# Nanobody substitutions against a plasmid stabilization protein

The target was a plasmid stabilization protein from the Bacteroidota/Chlorobiota group.

Target sequence: MENGYKILWTDHALEELAETYDYLESNFSSKELRKLSREIASTLDITSMDPEIHPTADGFENIRRVVILTYNTLYYQIEGESIIILSFFSNRQNPDKRSF

Starting nanobody, numbered sequentially along the chain: DVQLVESGGGLVQPGGSLRLSCAASGFISGINIMGWFRQAPGKEREFIGAIEVAFDYTYYAVSEKGRFTISRDNSKNTLYLQMNSLRPEDTAVYYCAAGRSLNKIRKERGGDIYWGQGTLVTVSS

All structures and binding effects here were predicted by computation, and none was measured.

## A54F+R100Y+I105W

With A54F in CDR2 and R100Y+I105W in CDR3, the variant ranked lower than the starting design, which remained the baseline. None of these positions touched the target consistently, before or after. Binder R106 lost its salt bridge to target D11, but no single substitution could be blamed.

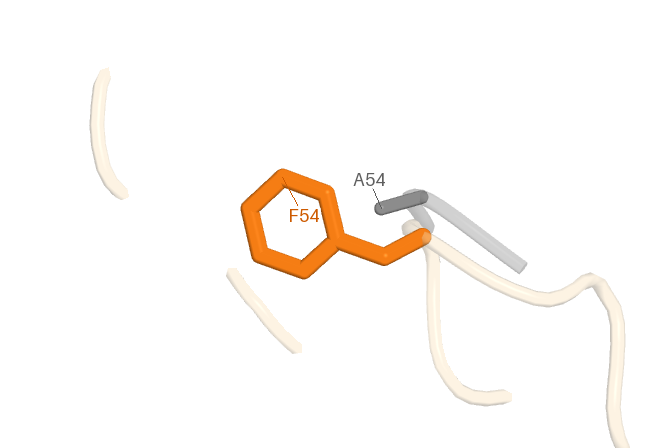
A54F, with no target residue near enough to draw; close-ups show old side chains in gray, new ones in orange and target residues in blue. Here and below, any dashes link polar atoms that lie close in one sampled model; the description keeps to bonds found in a majority of the models.

## R100Y+I105W+I113V

The CDR3 combination R100Y+I105W+I113V was predicted to bind better and became the baseline. The substituted residues made no lasting target contacts, so the benefit may have been indirect. Target Y21 gained packing from binder L102 and N103 while losing its hydrogen bond to binder Y59.

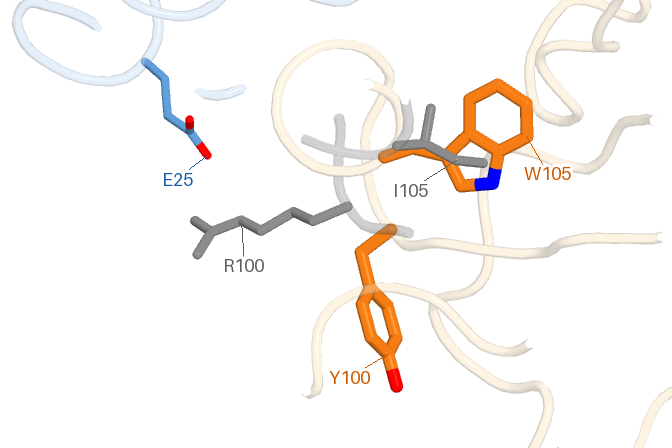
R100Y and I105W with target E25.

## A54F

A54F alone sent computed binding sharply down. Neither side chain engaged the target steadily, although binder N103 left target Y21 and binder K104 lost a salt bridge to target E25. The contacts did not readily explain so large a penalty, but it suggested that A54F had also hurt the first variant.

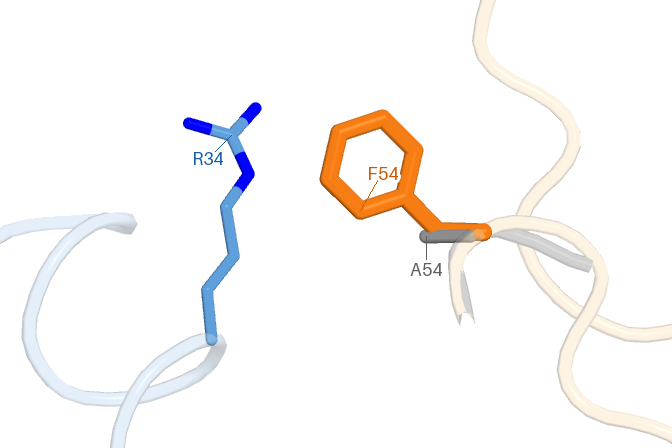
A54F with target R34.

## E52V

E52V in CDR2 ranked far lower. The glutamate had hydrogen-bonded to target Y21 and S37, which valine's side chain cannot do. Losing that polar partner was a plausible cause, but the variant could not be placed reliably on the target.

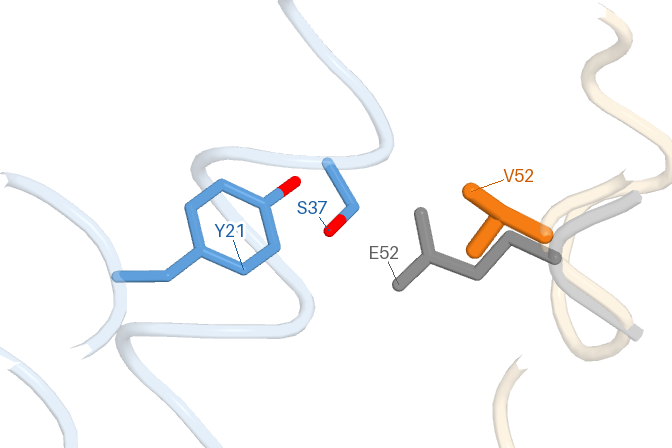
E52V with target Y21 and S37.

## Y59I

Y59I in CDR2 was predicted to bind more tightly and was carried forward. Tyrosine had rested against target W9 and L17, whereas isoleucine met W9 and L14. Nearby, binder Y57 gained a hydrogen bond to target Y21 and packing against S37 and I40, though binder E52 and K104 lost polar contacts. The smaller, branched side chain may have let CDR2 settle more favorably.

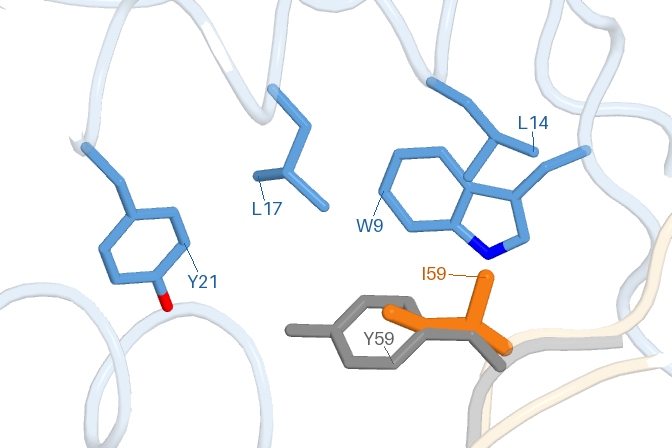
Y59I with target W9, L14, L17 and Y21.

## E52Q+F55T+N103R

E52Q+F55T+N103R was expected to be a much weaker binder. Binder Q52 hydrogen-bonded to target Y21, and R103 in CDR3 traded asparagine's hydrogen bonds to target D22 and E25 for a salt bridge to D22. However, binder T55 reached only target S37, where phenylalanine had also covered R34 and R38. That lost packing may have mattered, but its effect was not isolated.

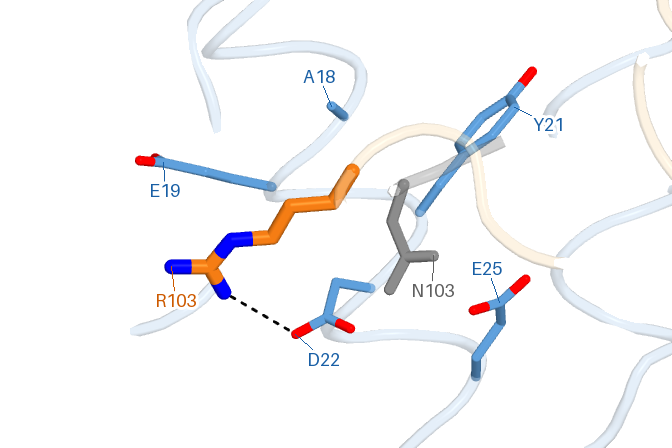
N103R with target A18, E19, Y21, D22 and E25.

## F55Q

Computed binding fell steeply with F55Q alone. Glutamine at this CDR2 position still touched target S37 and R38 but no longer R34, and binder S101 lost its hydrogen bond to target E25. Arginines have long hydrocarbon stems, and this patch probably preferred a hydrophobic partner lying against them.

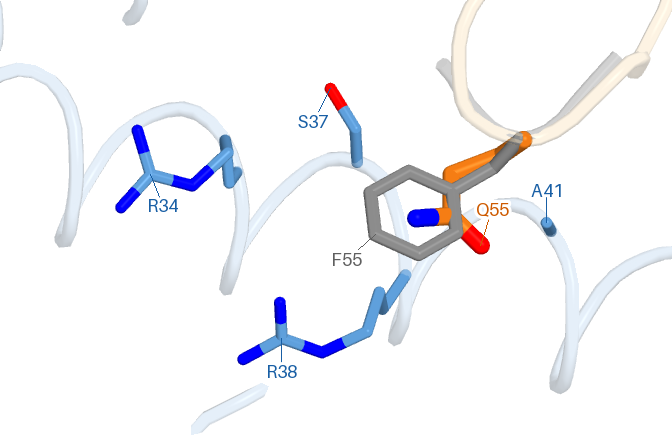
F55Q with target R34, S37, R38 and A41.

## Y57D+S101L

The Y57D+S101L variant ranked far lower, and its modelled placement was too uncertain to interpret. Binder Y57 had hydrogen-bonded to target Y21 and lain against S37, I40, A41 and L44, while binder S101 in CDR3 had bonded to target E25. A charge facing that largely nonpolar patch, the loss of the serine hydroxyl, or both could have been responsible.

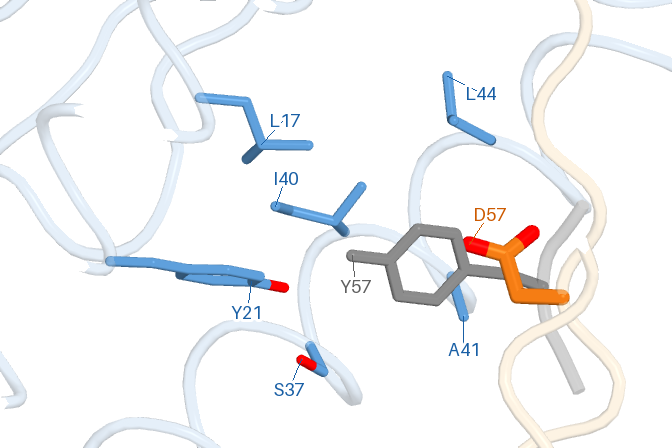
Y57D with target Y21, S37, I40, A41 and L44.

## F55I+R106Q

F55I+R106Q left computed binding about the same, so the baseline stood. Binder Q106 in CDR3 touched target A18, replacing arginine's salt bridge to D11 and packing against L14. Binder I55 kept target S37 and R38 but lost R34, just as glutamine had. This hinted that hydrophobic character mattered more than reaching R34, although R106Q could have masked a cost.

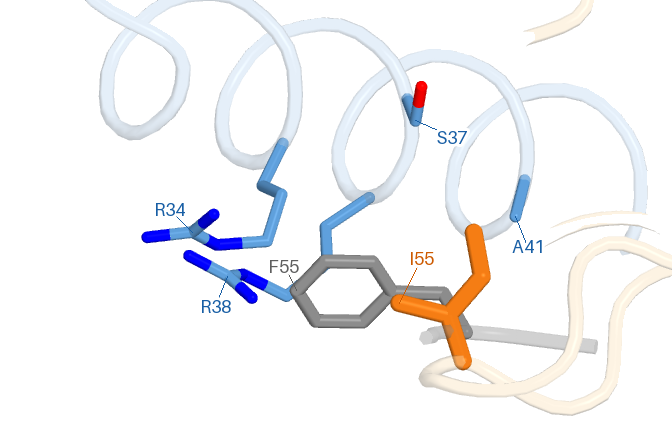
F55I with target R34, S37, R38 and A41.

## R106P

R106P ranked level with the baseline and was not kept. Proline preserved the contact with target L14 and gave up the salt bridge to D11, which apparently contributed little in this background.

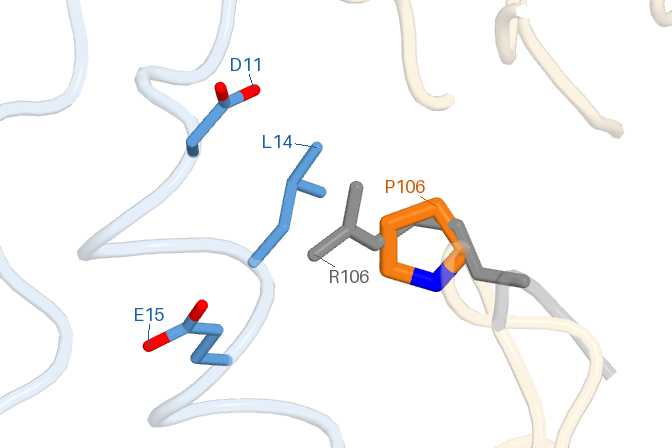
R106P with target D11, L14 and E15.

## I59F

I59F was predicted to bind far more weakly. Phenylalanine touched target W9 and L14 as isoleucine had, but binder V62 lost target I84 and binder S101 lost its hydrogen bond to target E25. Since tyrosine had also ranked below isoleucine, an aromatic ring seemed an awkward fit here.

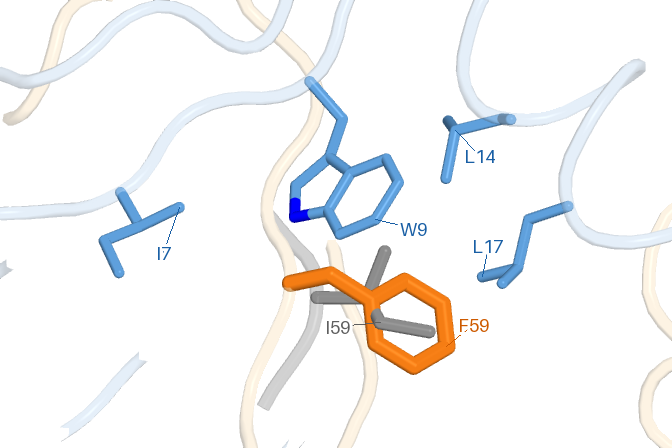
I59F with target I7, W9, L14 and L17.

## L102V+K104L

Computed binding rose greatly with L102V+K104L in CDR3, making this the new baseline. Binder V102 kept leucine's contact with target Y21, and position 104 had no stable contact either way. Binder W105, however, now packed against target L14 and L17 and hydrogen-bonded to the L14 backbone, while binder I59 and R106 moved off that leucine. The pair probably reshaped the loop so that the tryptophan could reach the helix, though neither substitution could be credited alone.

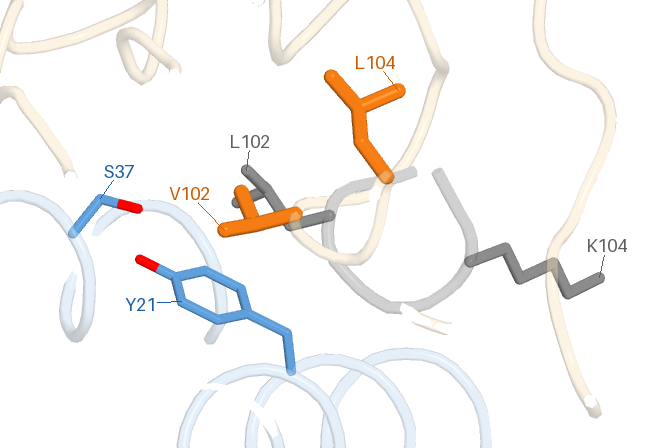
L102V and K104L with target Y21 and S37.

## I59F+S101R+R109I

I59F+S101R+R109I was predicted to bind much worse. Binder F59 added target L14 to its contacts, R101 exchanged serine's hydrogen bond to target E25 for packing against Y21, and I109 lost arginine's glancing contact with target D22. Binder Y57 also lost its hydrogen bond to target Y21. The earlier I59F result made that substitution a likely contributor.

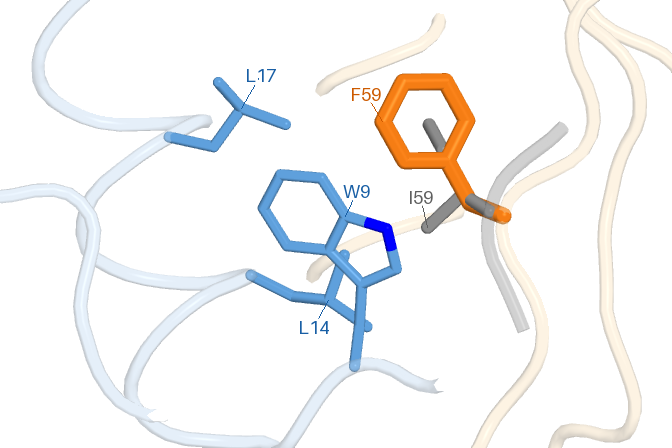
I59F with target W9, L14 and L17.

## Y57V+Y100R

Y57V+Y100R ranked lower. Binder V57 retained target S37 and A41 but gave up I40, L44 and the hydrogen bond to Y21. Binder position 100 had no persistent contact with either side chain, so the shorter reach at 57 was the more visible, though unproven, explanation.

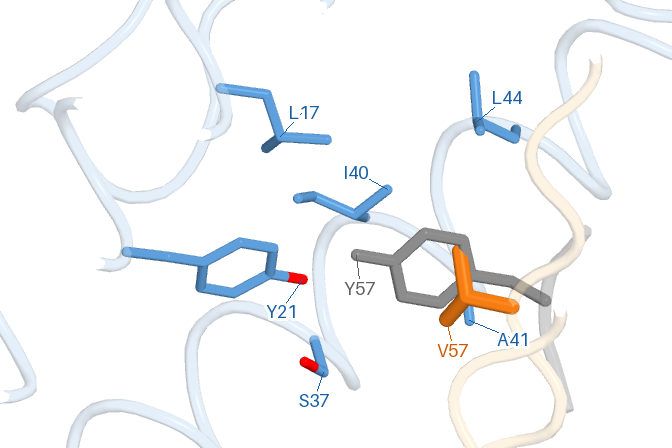
Y57V with target Y21, S37, I40, A41 and L44.

## Y57P

With Y57P, the nanobody was expected to be a far weaker binder. Of tyrosine's target partners, proline only grazed A41. The nanobody shifted, its F55 leaving target S37 and R38 and its framework Y60 settling against target W9, L14 and L17. Both the missing ring and proline's backbone constraint may have unseated CDR2.

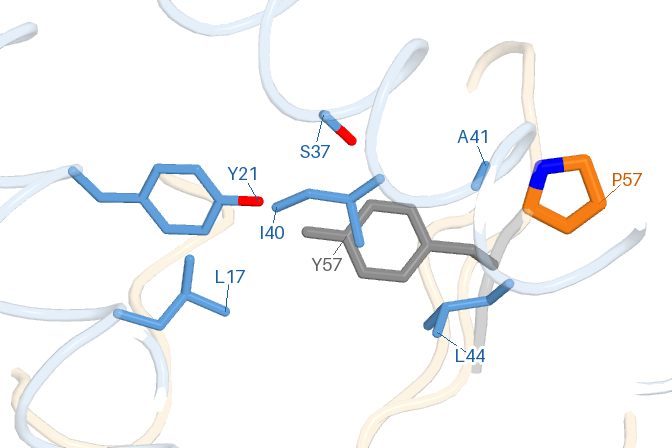
Y57P with target Y21, S37, I40, A41 and L44.

## N32D+V102L+R106P

N32D+V102L+R106P lowered computed binding substantially. Binder position 32 in CDR1 stayed without a steady partner, and L102 added target L33 to its Y21 contact. In this baseline, binder R106 had formed salt bridges to target E15, E19 and D22, all lost with proline, and binder W105 lost its hydrogen bond to the target backbone. Proline's earlier neutrality may not have carried over to the rearranged loop, though the other substitutions could also have hurt.

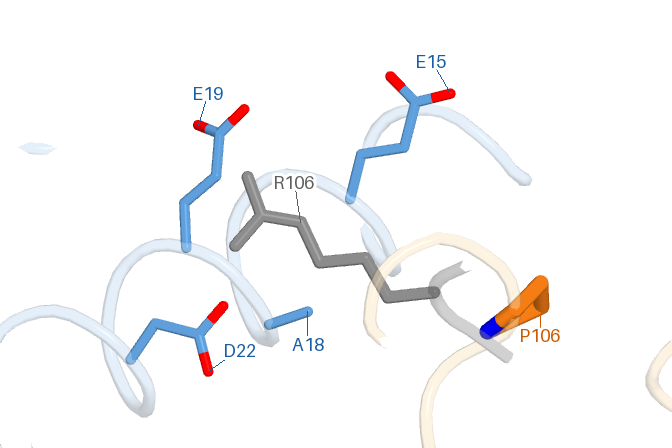
R106P with target E15, A18, E19 and D22.

## V102W+R106Y

Predicted binding was essentially unchanged by V102W+R106Y, and the baseline was retained. Binder Y106 still lay against target E15, A18 and E19 but formed no salt bridges, while binder W102 extended beyond target Y21 to E25 and L33. Either the added packing offset the lost charge pairs, or those pairs were dispensable.

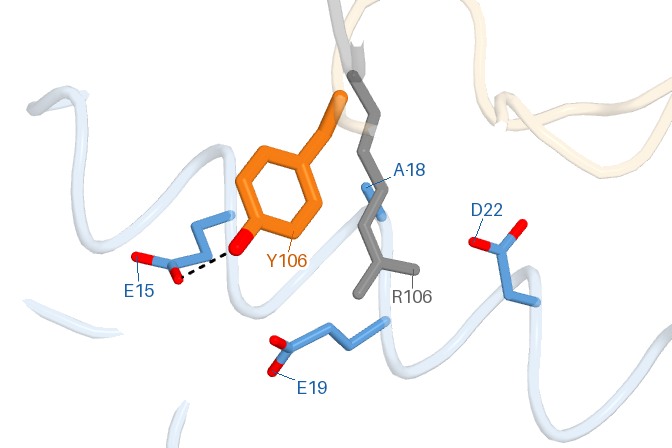
R106Y with target E15, A18, E19 and D22.

## F55S+Y100T+W105Y

F55S+Y100T+W105Y ranked far lower. Binder S55 lost phenylalanine's hold on target R34, S37 and R38, and binder position 100 remained uninvolved. Binder Y105 kept target L14 and L17 but lacked tryptophan's A18 contact and backbone hydrogen bond. The losses at either 55 or 105 could have explained the drop.

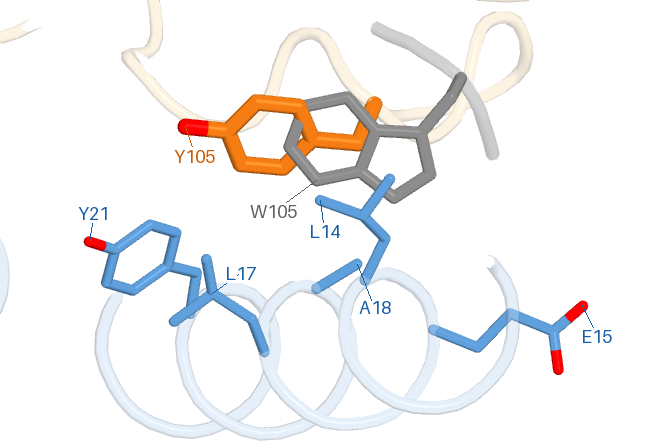
W105Y with target L14, E15, L17, A18 and Y21.

## The best design and what the predictions favored

The best design carried Y59I+R100Y+L102V+K104L+I105W+I113V. It ranked far higher than the start, and its interface was modelled with confidence.

Final sequence: DVQLVESGGGLVQPGGSLRLSCAASGFISGINIMGWFRQAPGKEREFIGAIEVAFDYTIYAVSEKGRFTISRDNSKNTLYLQMNSLRPEDTAVYYCAAGYSVNLWRKERGGDVYWGQGTLVTVSS

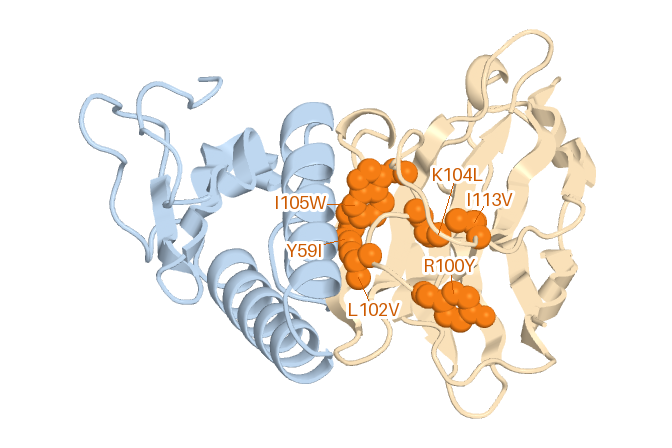
The final complex, with the target pale blue, the binder pale orange and the substituted side chains as orange spheres.

In the model, binder framework residues Y60 and V62 paired backbone to backbone with the target strand at W9, though neither was varied.

In CDR2, the predictions favored glutamate at 52 beside target S37 and a sizeable hydrophobic residue at 55 against target R34, S37 and R38. They preferred tyrosine at 57, which both bonded to target Y21 and covered I40, A41 and L44, and branched, aliphatic isoleucine at 59 against target W9 and L17.

In CDR3, the favored arrangement combined V102 and L104 with W105 lying on target L14, L17 and A18. Binder S101, N103 and R106 supplied polar or positive partners for the acidic target residues E15, E19, D22 and E25, although tyrosine at 106 was tolerated alongside W102.

The predictions argued against valine at binder position 52, phenylalanine at 54, polar residues at 55, short side chains or proline at 57, and aromatic rings at 59.